The target is a Streptomyces killer toxin-like beta/gamma crystallin domain-containing protein from Cryptosporangium arvum.

Target sequence: MSRKFHGGRNGMRKPTTVALTIVAMALAVLGWQSPALAVNEVACGTRTDLAKAWDVSGTHCYANAGAMSINLTNVTRLCAGNNVVSWTVWPTATSATQLRQNRWQCNYDVRFVKATRVSIS

Starting nanobody, numbered sequentially along its chain: DVQLVESGGGLVQPGGSLRLSCAASGRTSSIIITGWFRQAPGKAREFVVAIDEDGDISDAVSLEGRFTISRDNAKNTVYLQINSLRPEDTAVYYCASVRKSPYVSIIDESSYNYWGQGTLVTVSS

Modelled complex:
């Protein structure tokens, strides 16, 4: 406690430096659970369990837990596969919302101007 | 306006294989998903596998790939191939389909608009 030799010294004034270390450790912890390679786009192939989006350019499949920025336009269908997925979607050019899907849930005939993020739990 | 008729059920021995058929007739152009459910004696009906109009397949992971769905568009028929049959696969198998809709939970039977009458598969031990 405060025995003080330094009572007010709260060597924790170093916490800012330690906070940088803590941020690195927090990133490492997040890296365990959602590393930079957590979500990535993969070829759809014959897999049935992937998160999948349909946009103007075709189909896009995503794997692994975590999150990823994406750039899909004119999205017409979203399916979760064997994943719990959240998509940042834009019904209009200026308004975004989150669309959350449980495993094996699809949204057909959607009309989102774009989708900008996918998150898989 | 859509009719689904299953066939191919019967008695099989463990380890055997069976192919079920689901023939669709009527106004089938509105169908976006066809799938299979099963109901074992005394149990709730459960999802097995489905295929959509683009050929994408959704299947129950617990079935370990023993169930394969395919479609013949010329015949408006969907098939379920069941391999390595086990006594716990004994059930009435139902074909079901989803009419075009913006929101579908593929594994939830309440999403399915049209149902066949079922075909019994019995795996004798």
């Amino acid at each position: 406690m405060s025995r003080k030799f330094h009572g007010g010294r709260n060597g924790m004034r170093k916490p800012t430096t330690v906070a940088l270390t803590i941020v690195a450790m927090a990133l490492a912890v997040l890296g365990w659970q959602s590393p930079a390679l957590a979500v990535n786009e993969v070829a759809c192939g014959t897999r049935t369990d992937l998160a999948k989006a349909w946009d103007v350019s075709g189909t896009h499949c995503y794997a692994n837990a975590g999150a990823m920025s994406i750039n899909l336009t004119n999205v017409t269908r979203l399916c979760a596969g064997n994943n719990v997925v959240s998509w940042t979607v834009w019904p209009t050019a200026t308004s975004a919302t989150q669309l959350r899907q449980n495993r094996w849930q699809c949204n057909y005939d959607v009309r989102f101007v774009k989708a900008t993020r996918v998150s898989i739990s | 306006d859509v009719q689904l008729v299953e066939s191919g059920g019967g008695l099989v021995q463990p380890g055997g294989s069976l192919r079920l058929s689901c023939a669709a007739s009527g106004r089938t152009s509105s169908i976006i998903i066809t799938g299979w459910f099963r109901q074992a004696p005394g149990k709730a009906r459960e999802f097995v596998v489905a295929i959509d109009e683009d050929g994408d397949i959704s299947d129950a992971v617990s079935l370990e790939g023993r169930f394969t769905i395919s479609r013949d568009n010329a015949k408006n028929t969907v098939y379920l191939q069941i391999n390595s049959l086990r006594p716990e696969d004994t059930a009435v198998y139902y074909c079901a389909s989803v009419r075009k809709s913006p929101y579908v939970s593929i594994i939830d039977e309440s999403s399915y608009n049209y149902w066949g009458q079922g075909t019994l598969v019995t795996v004798s031990s």

Every structure and binding outcome here comes from computation, and none from experiment.

## Candidate 1: D52I

What does D52I, in the binder's CDR2, do to the starting design? Predicted binding is essentially unchanged. Neither version has a reliable placement on the target, so contacts cannot show what trading an acid for a hydrocarbon does. The starting design remains the baseline, the best design so far.

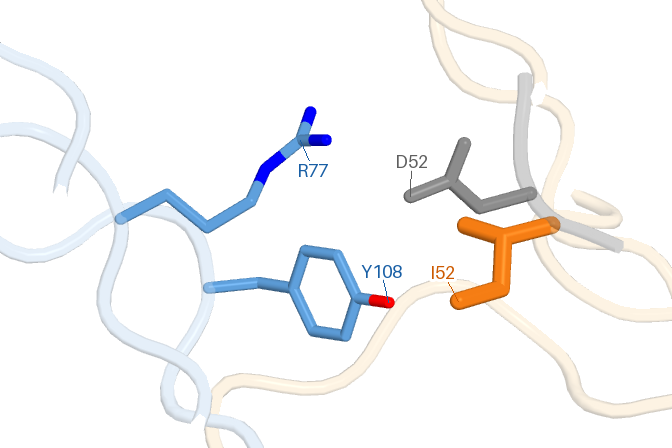
Binder replacement D52I is shown with target R77 and Y108, with the old side chain gray, the new one orange and target residues blue. In every panel, a dashed line is a polar contact in that particular model; the description keeps to bonds found in a majority of the models.

## Candidate 2: D54E and I106E

How does the binder fare with D54E in CDR2 and I106E in CDR3? The pair is predicted to weaken binding. One replacement lengthens an acid and the other puts a charge at a hydrophobic position, but with the pose still uncertain, no contact explains the result. Neither is kept.

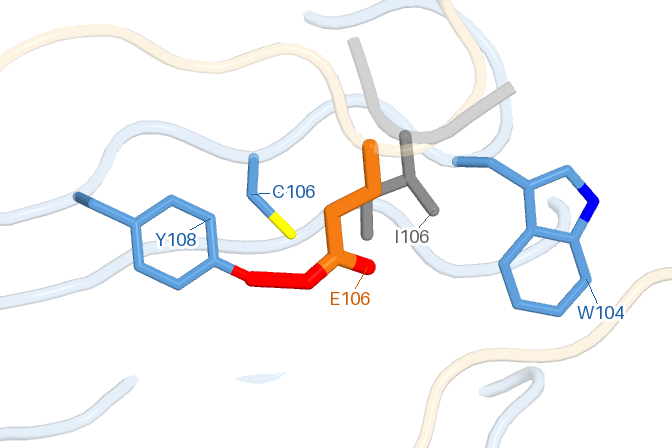
Binder replacement I106E is shown with target W104, C106 and Y108.

## Candidate 3: I32V and S105F

What follows from I32V in CDR1 and S105F in CDR3? The result is a predicted loss, and the baseline stays. Valine removes a carbon, while phenylalanine swaps a hydroxyl for an aromatic ring. Without a dependable pose, the cause remains open.

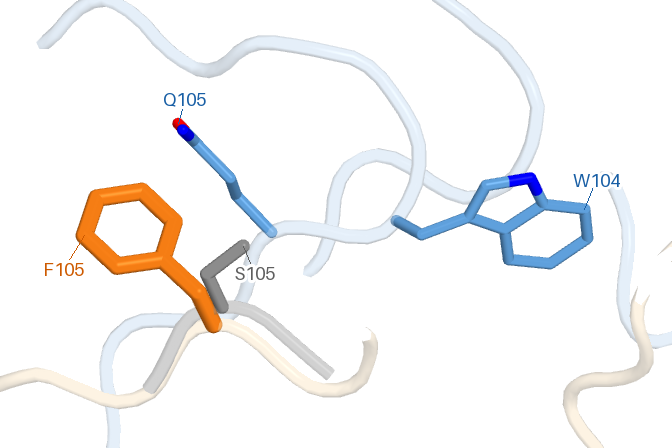
Binder replacement S105F appears with target W104 and Q105.

## Candidate 4: Y103V and S105T

What happens when CDR3 takes Y103V and S105T? Predicted binding is greatly improved, and this candidate becomes the baseline. The nanobody now has a credible pose, with binder V103 resting against target Q105 and binder T105 grazing target R103, W104 and Q105. Both new residues are beta-branched, which may favor an extended backbone that can pair with the target's strand. Neither can be credited alone.

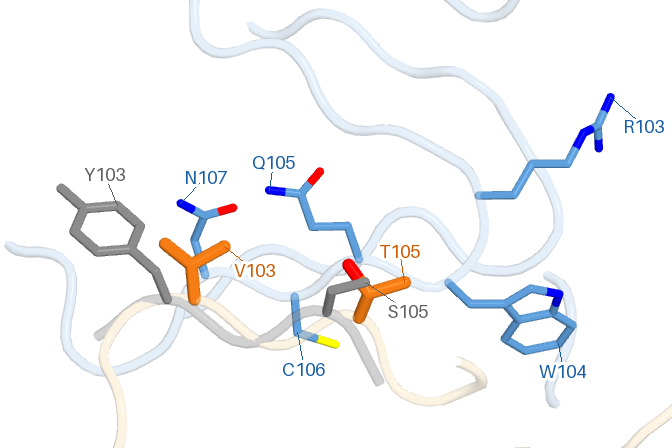
Binder replacements Y103V and S105T are shown with target R103, W104, Q105, C106 and N107.

## Candidate 5: I33S and D59S

What do two serines, I33S in CDR1 and D59S in CDR2, bring? They bring a large predicted loss and are discarded. Binder I33 lies against target Y108, whereas S33 has no stable partner. Binder D59 touches and hydrogen-bonds to target T48, whereas S59 only brushes target T48 and W104. Serine may be too short at either site or both.

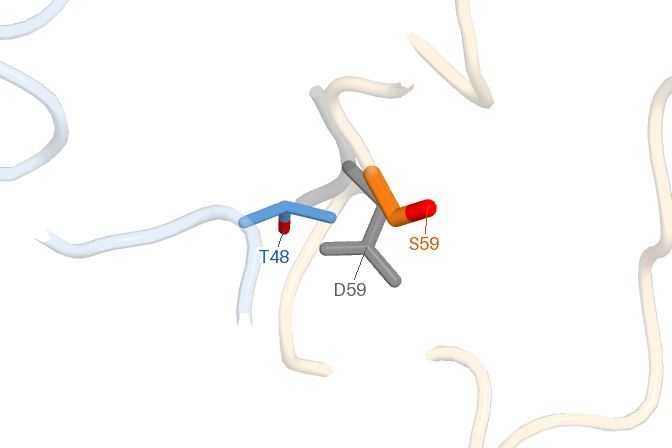
Binder replacement D59S is drawn with target T48.

## Candidate 6: I107W

How does I107W in CDR3 compare with the baseline? It is predicted to weaken binding sharply. Binder I107 sits against target W104, but with tryptophan the nanobody has no reliable placement. The double ring may be too bulky for this spot, and isoleucine stays.

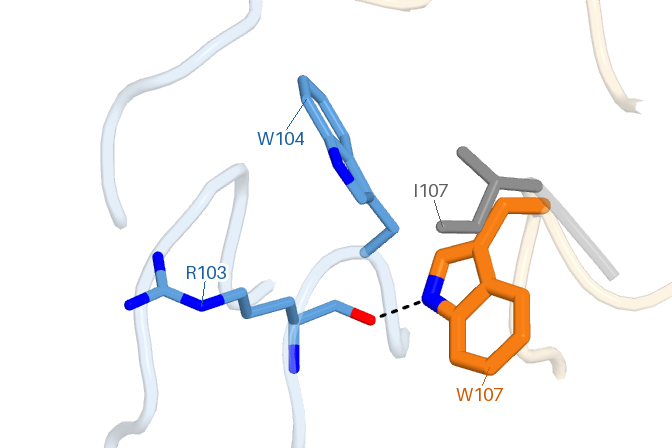
Binder replacement I107W appears with target R103 and W104.

## Candidate 7: I106L

What is the effect of I106L, which moves a side-chain branch in CDR3? Predicted binding is reduced. Both binder residues form a backbone-to-backbone hydrogen bond with target W104, but only isoleucine also packs against target C106. Since the two are isomers, shape seems to matter beyond hydrophobicity. The baseline keeps I106.

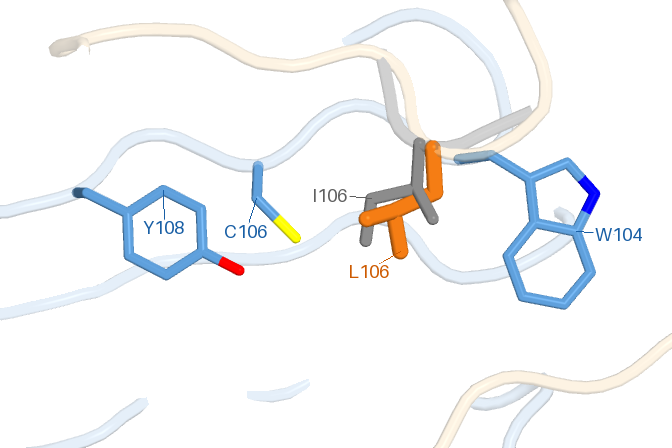
Binder replacement I106L is shown with target W104, C106 and Y108.

## Candidate 8: T105N

What comes of T105N in CDR3? Predicted binding stays about level. Binder T105 lightly touches target R103, W104 and Q105, while N105 hydrogen-bonds to the backbone of target R103. The new bond may only repay the cost of taking the amide away from water. Threonine is retained.

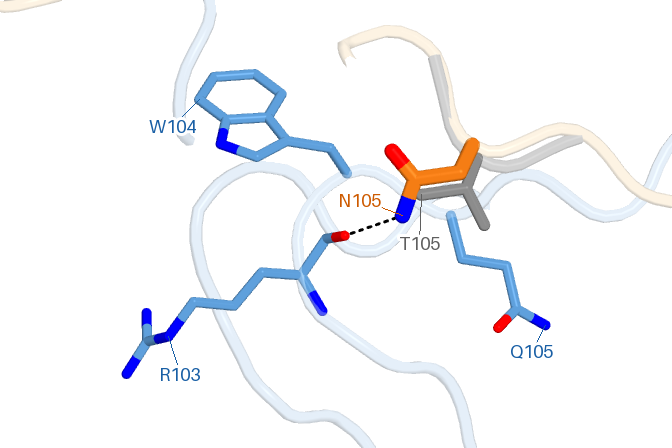
Binder replacement T105N is drawn with target R103, W104 and Q105.

## Candidate 9: P102M and T105L

Where do P102M and T105L, both in CDR3, leave the design? Predicted binding falls steeply, so the baseline holds. Binder position 102 keeps its backbone hydrogen bond with target Y108, and L105 packs against target Q105, which threonine only skims. These contacts do not explain the drop. Losing proline's rigidity could loosen the loop, though leucine may also contribute.

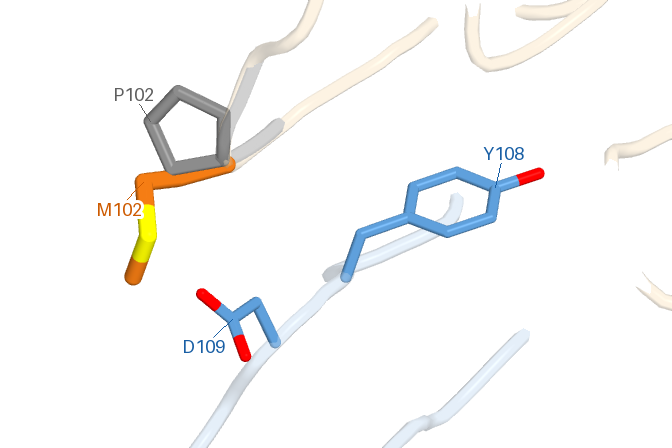
Binder replacement P102M appears with target Y108 and D109.

## Candidate 10: S101N and I106R

What if CDR3 carries S101N and I106R? The predicted loss is large, and both are dropped. Binder position 101 makes only glancing contact with target Y108 in either form. Binder R106 preserves the backbone bond to target W104 and the packing against target C106, and adds a hydrogen bond to target Y108. The contacts offer no clear cause, although confining a long, charged side chain may be costly.

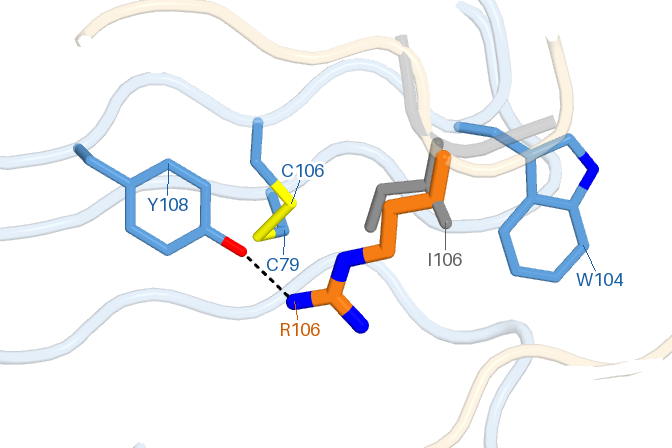
Binder replacement I106R is shown with target C79, W104, C106 and Y108.

## Candidate 11: I107F

How does the design respond to I107F in CDR3? Predicted binding is much reduced. The baseline's contact between binder I107 and target W104 gives way to an uncertain pose, as it does with tryptophan. Together these results suggest that aromatic rings fit poorly here, even beside an aromatic partner. Isoleucine again stays.

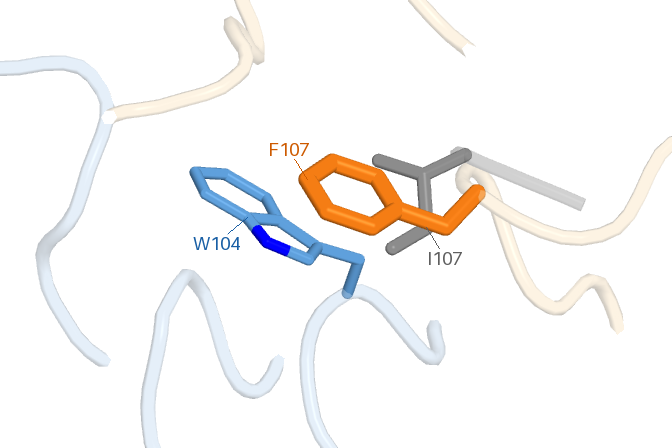
Binder replacement I107F is drawn with target W104.

## Candidate 12: I32L

What does I32L in CDR1 change? It is predicted to strengthen binding and enters the baseline. Leucine lies against target Y108, as isoleucine does, while elsewhere binder V103 gains contact with target N107. The different branching may let CDR3 settle more closely along the target's strand.

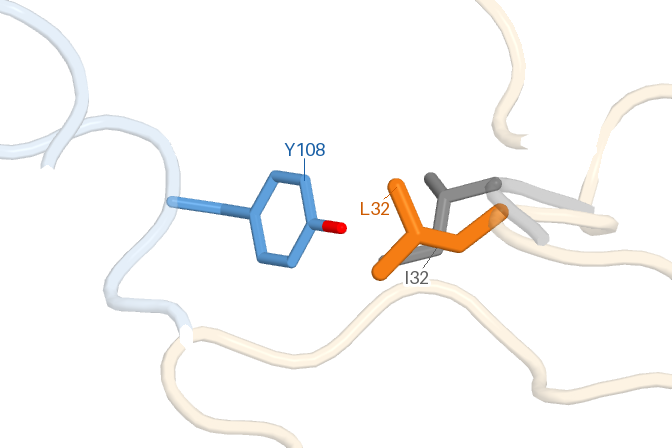
Binder replacement I32L appears with target Y108.

## Candidate 13: I57V and I107L

How do I57V in CDR2 and I107L in CDR3 fare together? They give a predicted loss and are not carried forward. Binder position 57 still meets target T48, and binder position 107 still meets target W104. With the partners unchanged, a less snug fit is plausible, but it cannot be assigned to either replacement.

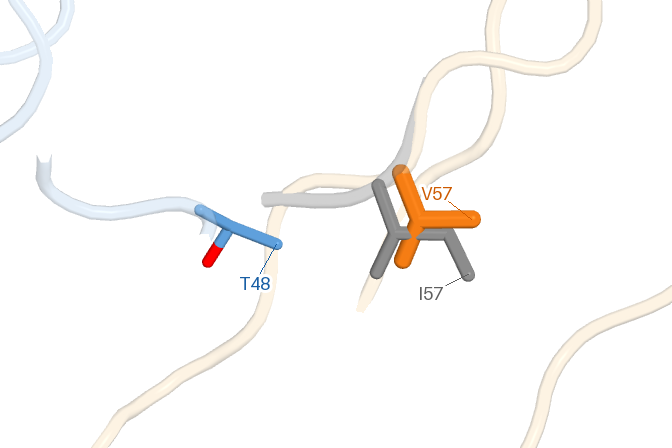
Binder replacement I57V is shown with target T48.

## Candidate 14: E53Y and S58T

What results from E53Y and S58T in CDR2? The pair gives a predicted gain and joins the baseline. Binder E53 has no lasting target contact, whereas Y53 hydrogen-bonds to target R77 and lies against target R77 and Y108. Binder T58, like serine, touches target W104. Elsewhere, binder D59 gains a backbone hydrogen bond to target T48, and binder T105 now packs against target W104. Tyrosine's ring and hydroxyl plausibly suit its new neighbors, but threonine's share is unknown.

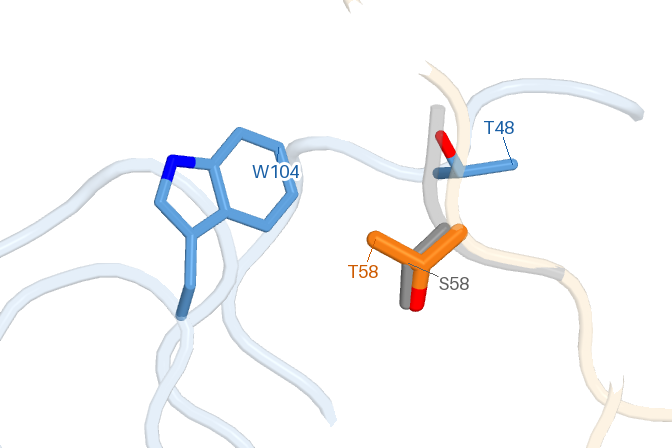
Binder replacement S58T is drawn with target T48 and W104.

## Candidate 15: Y53D and V103I

What happens with Y53D in CDR2 and V103I in CDR3? Predicted binding is about the same, and the baseline stands. Binder D53 trades tyrosine's contacts for a salt bridge with target R77, while binder I103 touches target Q105 but no longer N107. Binder D52 loses its hydrogen bond to target Y108, and binder D54 its salt bridge with target R77. The new bridge may largely substitute for the old one.

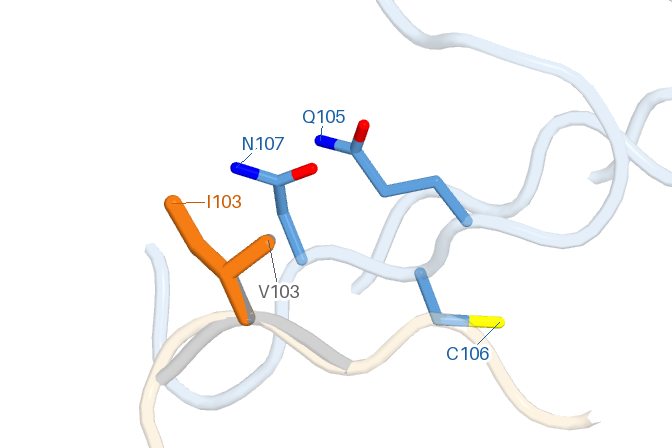
Binder replacement V103I appears with target Q105, C106 and N107.

## The resulting design

The best design overall is candidate 14, which carries I32L, E53Y, S58T, Y103V and S105T. Its predicted binding is far stronger than that of the starting design, and its interface is modelled with confidence.

Final sequence: DVQLVESGGGLVQPGGSLRLSCAASGRTSSILITGWFRQAPGKAREFVVAIDYDGDITDAVSLEGRFTISRDNAKNTVYLQINSLRPEDTAVYYCASVRKSPVVTIIDESSYNYWGQGTLVTVSS

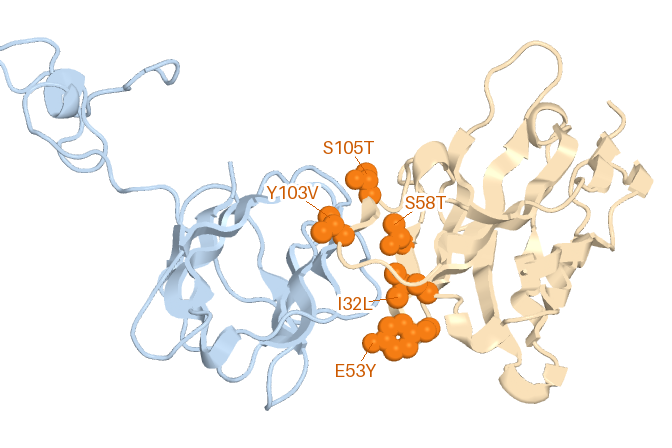
The whole final complex is shown with the target pale blue, the binder pale orange and side chains that differ from the start as orange spheres.

The predictions favor a CDR3 that pairs with the target's backbone, through hydrogen bonds from binder P102, V104 and I106 to target Y108, C106 and W104, respectively. Compact, beta-branched side chains suit this stretch of the binder: valine at 103 together with threonine at 105, where asparagine is also tolerated, and isoleucine at 106 and 107.

Around it, they favor aliphatic side chains at binder 32 and 33 against target Y108, with leucine preferred at 32. In CDR2, binder D52 and D54 form salt bridges with target R77, and binder Y53 adds a ring and a hydrogen bond. Binder D56 pairs with target K52 and touches target W54, binder I57 and D59 meet target T48, and binder T58 rests against target W104.

The predictions argue against aromatic rings at binder 107 and leucine at 106. On the less direct evidence of paired replacements, they also disfavor a charge at binder 106, serines at 33 and 59, large hydrophobic side chains at 105, and giving up proline at 102. Overall, they favor preserving close packing, since an added hydrogen bond does not by itself ensure a predicted gain.